A tryptophan on a strand near the end of the target chain is the landmark of this site, with acidic loops and a partly hydrophobic helical surface nearby. The target is a phosphomevalonate dehydratase small subunit-like domain-containing protein from Planctomycetota, possibly just one domain of it. Nothing here is measured in a lab: structures and outcomes alike are computed.

Target sequence: MVKGRASGRALVCRAPFSFLGDVDMDTGEIIASGHERRGESIAGRVMIYPETKGSSSGCVVLMVLAKKGRQPAAIVLSKPADPNIVEGAIIAGVTLLCEPDEDLVASVPHGAVVEADAFEGLVRWLEPD

Starting minibinder, 76 residues: MRIVPVKSIYVSEVERLDDGSLRFRYERKNKNGEPEEYGYLTVSPDGTMRFSTPDKDHTAKFDPDIYEFLLKRFFD

A model of the two together, with the target as the first chain:
């Protein structure tokens, strides 16, 4: 059984994310020019974004990161998970959730500690005071 | 504490096939915890990956390193 529960600090992105185009496959740092989270690493984060864009080559990026221990802790998508991200999550051992009951890109504070639970089908976090 | 229901995807079975390929059965669960879809990811020793569901089937060829990585991760 692959790990179904993970936690980490939220990395919230408003735009579709491309593992091949947006991230440095050696470090996990977001390097795409103009990206709102440029300079931050995806390593160990609970990534929260609308959808993954790009080809099946993105799963290779996730695998390379996983070999180095730099993969995200979880991926939470607003939209349905397409086959490419399912493949990548399986290969990299990343918890994958999608289609939340509310817009988590809008609701989850960037940097909040988030638990992603594929067994219970839940995302949870503490609201800031 | 905020709690938001989501759909989930997880691997339910991992099997090494007779030809040496590794097959991962994944499941999608709806927000009621009920199975919604089953599918398979199969990775051959030459790095060929096959992703299949009842409605779709596609194949891509990658570096054989993917096979060795998965073999070590799930079977060693």

The binder's first two strands pair with the target's backbone, including that of the landmark, Trp125. Its later strands and helix cover target Val86, Ile90 and Ile91. Each candidate makes substitutions in the incumbent, the best binder so far, and is compared with it.

## Candidate 1

What follows from R2Y on the binder's first strand and F62L in a loop?

Prediction: Binding is unchanged. Tyr2 gives up arginine's salt bridges to target Glu102 and Glu127 but keeps the backbone hydrogen bond and packing with Trp125. The smaller Leu62 still touches target Val60, though not Cys59. The lost contacts appear dispensable.

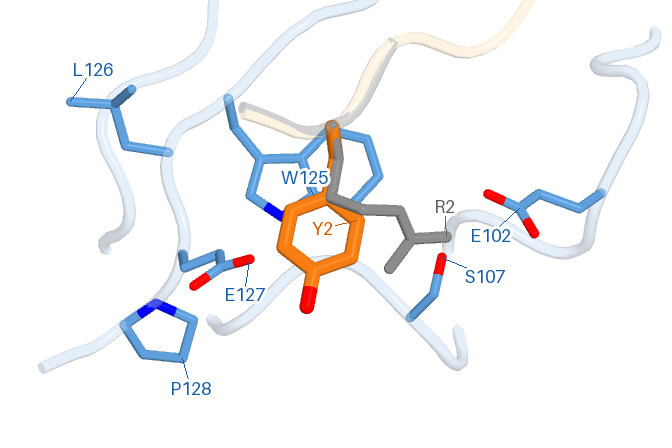
R2Y near target Glu102, Trp125 and Glu127, with the old side chain gray, the new one orange and target residues blue. These views use one predicted model apiece and draw its polar contacts as dashes; a bond that most other predictions lack is treated as absent in the text.

## Candidate 2

How does the binder fare with R2H, M49L and R73N?

Prediction: The set is neutral. His2 also keeps the backbone bond to target Trp125 without the salt bridges. Leu49 takes over methionine's hydrophobic contact with target Ile91. In the binder's helix, Arg73 only grazes the target, and Asn73 makes no lasting contact.

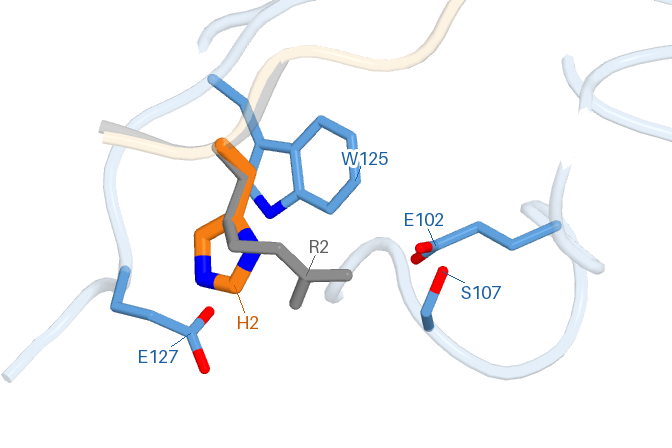
R2H with target Glu102, Trp125 and Glu127.

## Candidate 3

What do V4M and P5N do on the first strand?

Prediction: Binding stays level. Met4 lies against the same target residues as valine, including Leu104 and Trp125, so this spot seems to accept a longer hydrophobic chain. Asn5 keeps the backbone bond to target Asp101 and trades proline's packing for another hydrogen bond.

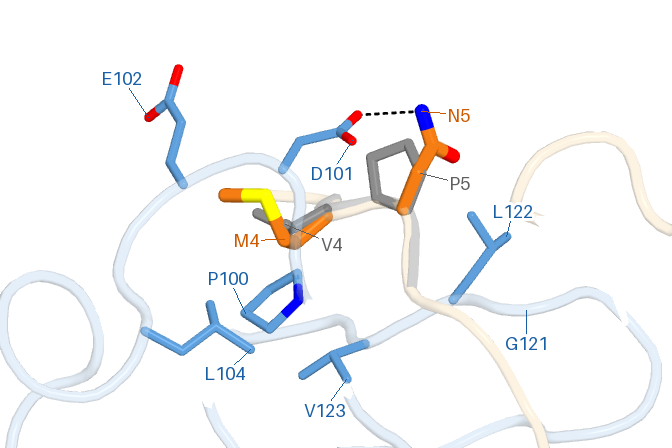
V4M and P5N with target Asp101, Glu102, Leu104 and Val123.

## Candidate 4

Do K7R on the second strand and F74M in the helix matter?

Prediction: Their joint effect is neutral. Arg7 preserves lysine's positive charge, its salt bridge to target Glu99 and its backbone bond to Cys98. At binder position 74, hydrophobic contact simply shifts from target Val2 to Met1.

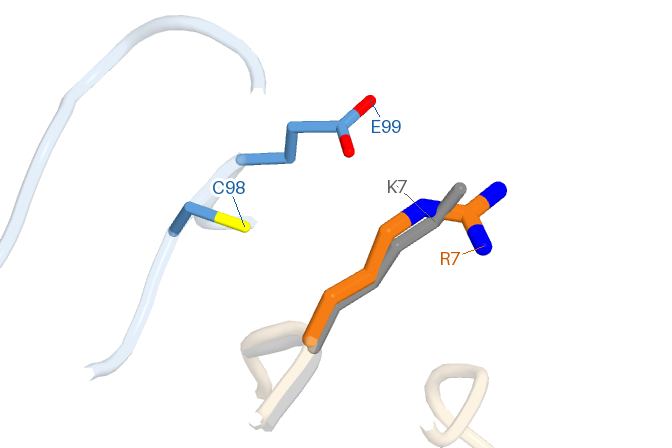
K7R with target Cys98 and Glu99.

## Candidate 5

What happens with P5R and the helix substitution F69W?

Prediction: Binding is unchanged. Arg5 retains the backbone bond to target Asp101 but not proline's packing. Trp69, although larger than phenylalanine, keeps only target Ala66 and Lys67, losing Met63 and Ile91.

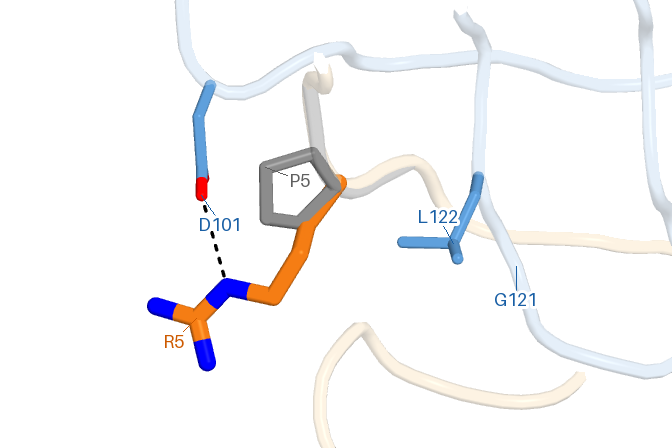
P5R with target Asp101, Gly121 and Leu122.

## Candidate 6

How do the strand substitutions I3L and K7F perform?

Prediction: They match the incumbent. Leu3 only brushes target Leu122 and Arg124, where isoleucine rests firmly. Phe7 keeps the backbone bond to target Cys98 but cannot form a salt bridge with Glu99. Binder Arg28 picks up that partner, which may compensate.

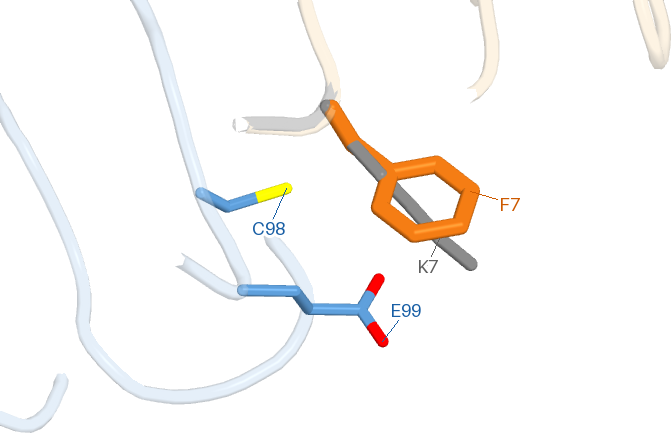
K7F with target Cys98 and Glu99.

## Candidate 7

What comes of M49F on the fifth strand and D65S in the helix?

Prediction: The pair is neutral. Phe49 meets target Ile91, as methionine and leucine do, suggesting that hydrophobic side chains of several shapes fit here. Ser65 turns a marginal contact with target Lys67 into a hydrogen bond, without evident gain.

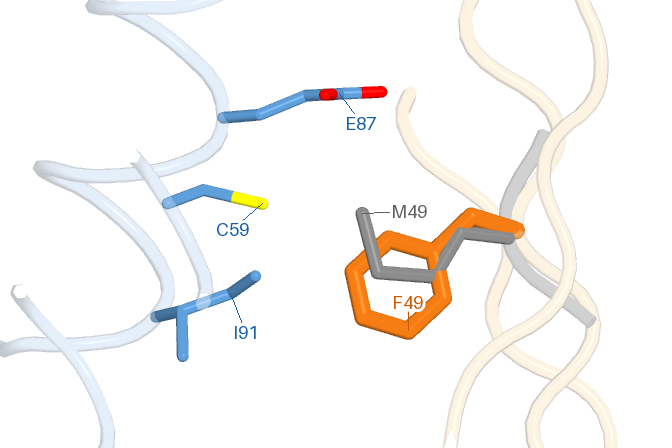
M49F with target Cys59, Glu87 and Ile91.

## Candidate 8

What is the effect of K31R in a loop and F74Y in the helix?

Prediction: Binding is improved, and this candidate becomes the incumbent. Like lysine, Arg31 forms a salt bridge with target Asp101 and a hydrogen bond to the Glu99 backbone. Tyr74 leaves target Val2 and bonds to the Ile90 backbone, presumably through its hydroxyl. Binder Lys61 also gains a salt bridge to target Glu87. Neither substitution can be credited separately.

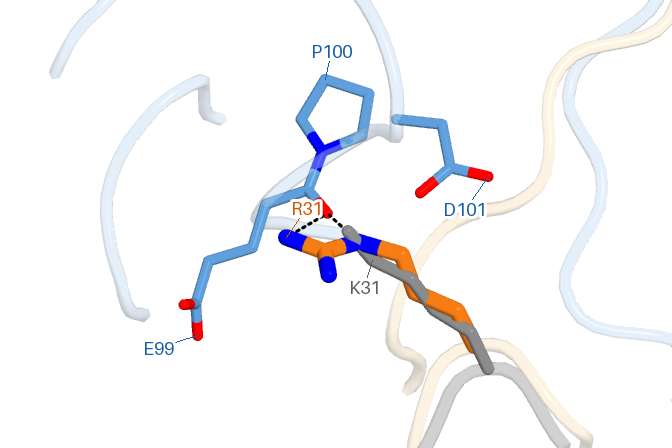
K31R with target Glu99, Pro100 and Asp101.

## Candidate 9

How do the loop substitutions V6I and F62Y compare with the incumbent?

Prediction: Binding is unchanged. Ile6 sits in valine's niche among target Leu97, Pro100 and Val123, and also reaches Cys98. Phe62 has no steady contact in this incumbent, whereas Tyr62 hydrogen-bonds to target Ser56 and touches Cys59 and Val60. Binder Lys61 loses its contacts, possibly offsetting these gains.

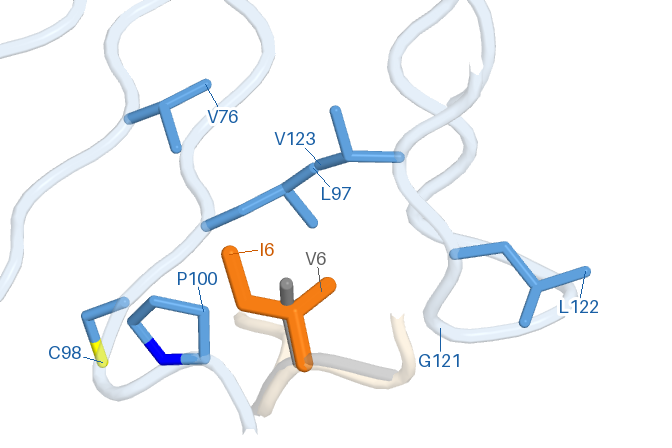
V6I with target Leu97, Cys98, Pro100 and Val123.

## Candidate 10

What do two tryptophans, P5W and R31W, bring?

Prediction: The pair is deleterious. Trp5 keeps its hold on target Asp101 and adds Leu122. Trp31 still bonds to the target's Glu99 backbone but loses the Asp101 salt bridge, while binder Glu36 comes close to the like-charged Glu99. Removing a positive charge beside this acidic loop is a plausible cause.

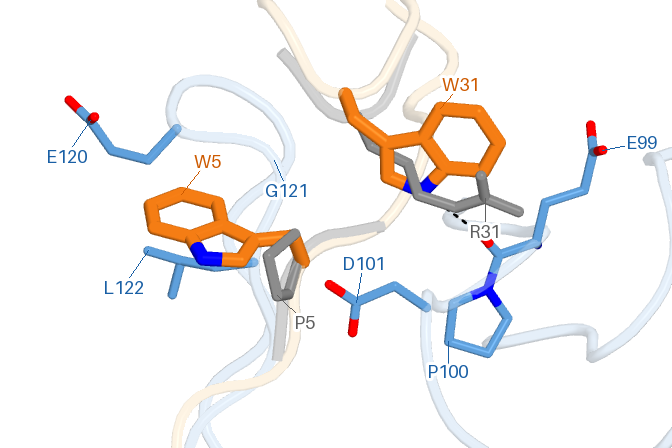
P5W and R31W with target Glu99, Asp101 and Leu122.

## Candidate 11

What about P5A and R31E at the same positions?

Prediction: Binding is reduced. Ala5 keeps only the backbone bond to target Asp101. Glu31 loses arginine's bonds and places a negative charge beside that aspartate. Repulsion probably contributes, although position 31 never changes alone.

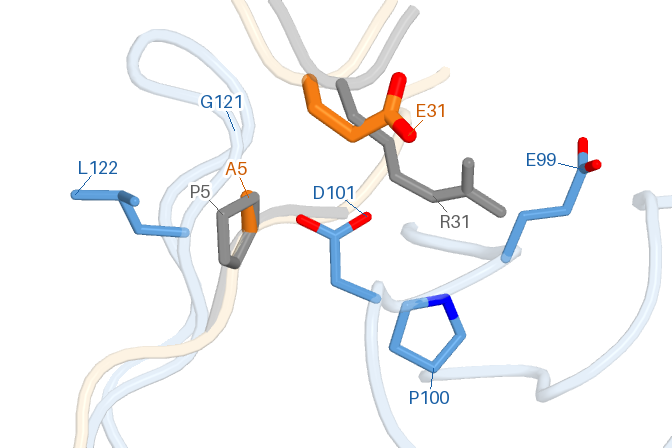
P5A and R31E with target Glu99, Pro100 and Asp101.

## Candidate 12

How does the design respond to V14D on the second strand and R73F in the helix?

Prediction: The combination is unfavorable. In this incumbent, Arg73 hydrogen-bonds to the backbone of target Ala92 and Gly93, which a phenyl ring cannot do. R73N, in a neutral candidate, had no such bonds to lose. Neither Val14 nor Asp14 holds a target contact, but aspartate suits strands poorly and could disturb the binder itself.

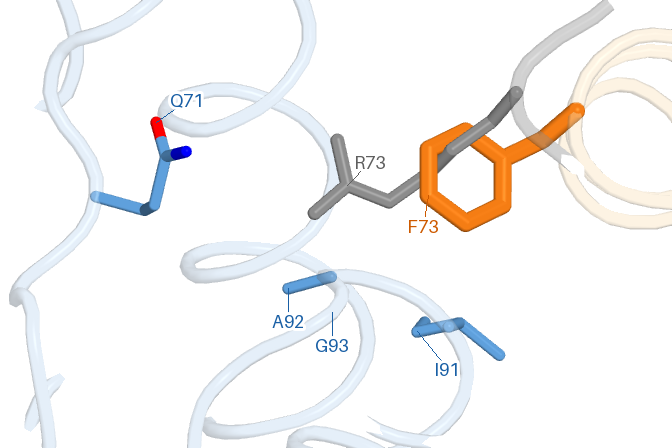
R73F with target Ile91, Ala92 and Gly93.

## Candidate 13

What results from V4K, V6Y and R73H together?

Prediction: Binding is greatly reduced. Lys4 gains a salt bridge to target Glu102 but brings a charge beside hydrophobic Leu104 and Trp125. Tyr6 reaches past valine's contacts to target Val76 and Leu104, and binder Pro5 loses its backbone bond to Asp101, suggesting that bulk strains the strand pairing. His73 touches target Lys3 and Gly93 but lacks arginine's hydrogen bonds. Any of the three may contribute.

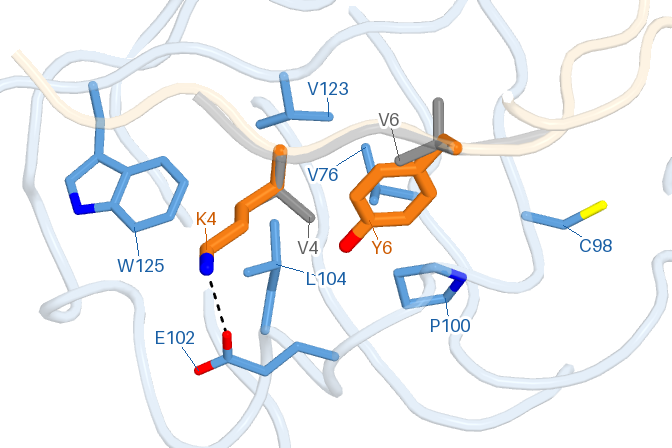
V4K and V6Y with target Val76, Glu102, Leu104 and Trp125.

## Candidate 14

What happens when P5R is paired with Y26F on the third strand?

Prediction: The pair is beneficial, and both substitutions carry forward. Arg5 again keeps just the backbone bond to target Asp101. Phe26 covers target Val86 and Ile90 as tyrosine does. These contacts do not explain the gain, though added positive charge may suit the acidic loop, and shedding a hydroxyl may suit the hydrophobic patch. The earlier neutral result with P5R involves a different partner and incumbent, so it cannot assign the credit.

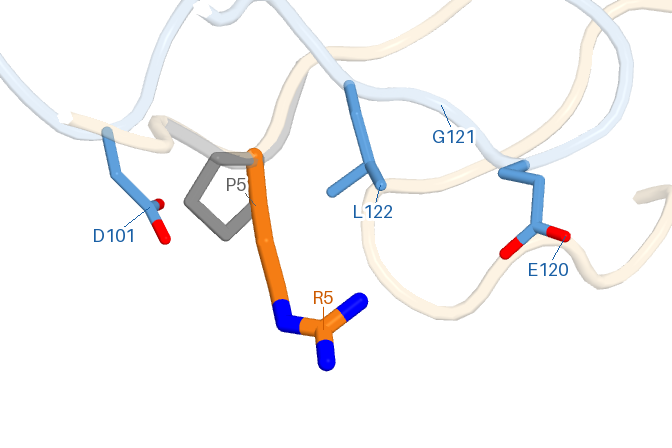
P5R with target Asp101, Glu120, Gly121 and Leu122.

## Candidate 15

How do the strand substitutions Y10V and K56H fare alongside the reversion Y74F?

Prediction: Binding is improved, giving a new incumbent. Val10, a good strand former, adds target Ala118 to tyrosine's contact with Phe119. His56 rests on target Pro83, as lysine does. Phe74 loses the bond to target Ile90 and only skims Met1, while binder Arg31 loses its salt bridge, so neither interaction seems essential. A closer fit at position 10 is one possible explanation.

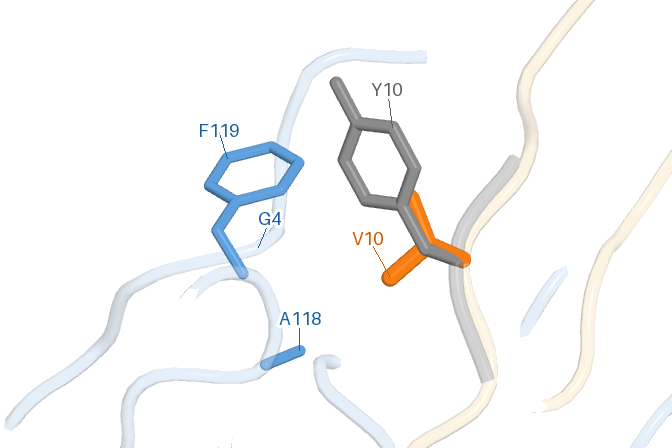
Y10V with target Ala118 and Phe119.

## Candidate 16

What do R2P, F51Y and F69W do together?

Prediction: They are neutral. Even Pro2 retains a backbone bond to target Trp125, although arginine's salt bridges disappear. Tyr51 keeps phenylalanine's contacts with target Pro83, Val86 and Glu87. Trp69 adds target Ala66 and replaces packing against Ile91 with a hydrogen bond to its backbone.

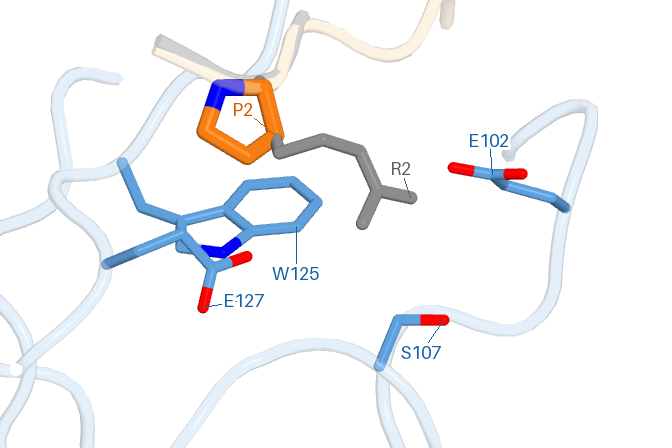
R2P with target Glu102, Trp125 and Glu127.

## Candidate 17

What is the outcome of combining R2P with V6I?

Prediction: Binding is unchanged, and the incumbent stays. Pro2 again keeps the pairing with target Trp125 without arginine's salt bridges. Ile6 again adds target Cys98 to valine's contacts, suggesting room for one more methyl group but little reward for it.

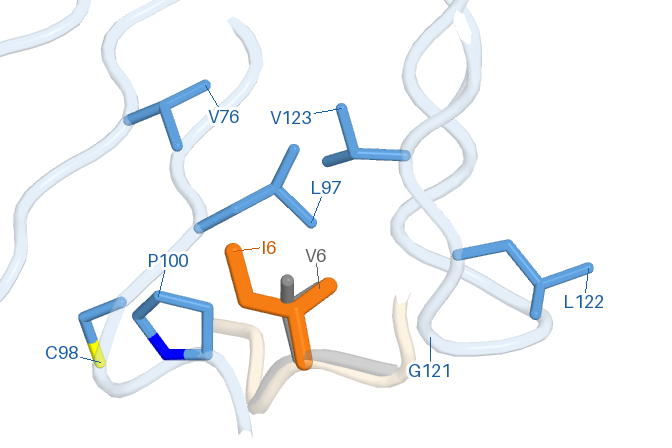
V6I with target Leu97, Cys98, Pro100 and Val123.

## What this target wants

Candidate 15 is the best design overall. It differs from the start by P5R, Y10V, Y26F, K31R and K56H. Its predicted binding is greatly improved, and its interface is modelled with confidence.

Final sequence: MRIVRVKSIVVSEVERLDDGSLRFRFERKNRNGEPEEYGYLTVSPDGTMRFSTPDHDHTAKFDPDIYEFLLKRFFD

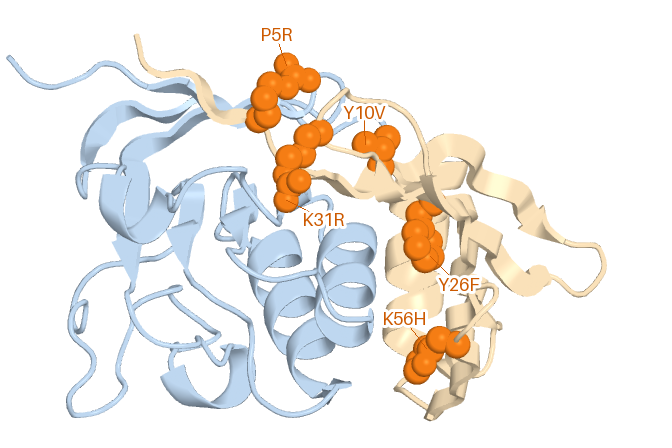
The final complex, with the target pale blue, the binder pale orange and side chains that differ from the start shown as orange spheres.

The predictions favor intact backbone pairing between binder positions 2 to 9 and target Trp125, Val123, Gly121, Asp101, Cys98 and Leu96. Within that stretch, they favor modest hydrophobic side chains: valine or methionine at 4, and valine or isoleucine at 6. Positions 2 and 7 tolerate losing their charge, and the best design has valine at 10.

Over target Val86, Ile90 and Ile91, the favored surface is hydrophobic, with aromatic rings at binder positions 26, 51 and 69, and methionine, leucine or phenylalanine at 49. The predictions also favor positive charge at 31, facing the target's acidic loop, with arginine at 5 nearby, and arginine at 73 to reach the backbone around target Ala92.

They argue against glutamate or tryptophan at 31, aspartate at 14 with phenylalanine at 73, and especially the combination of lysine at 4, tyrosine at 6 and histidine at 73. Because every candidate carries several substitutions, each preference for a single position remains an inference.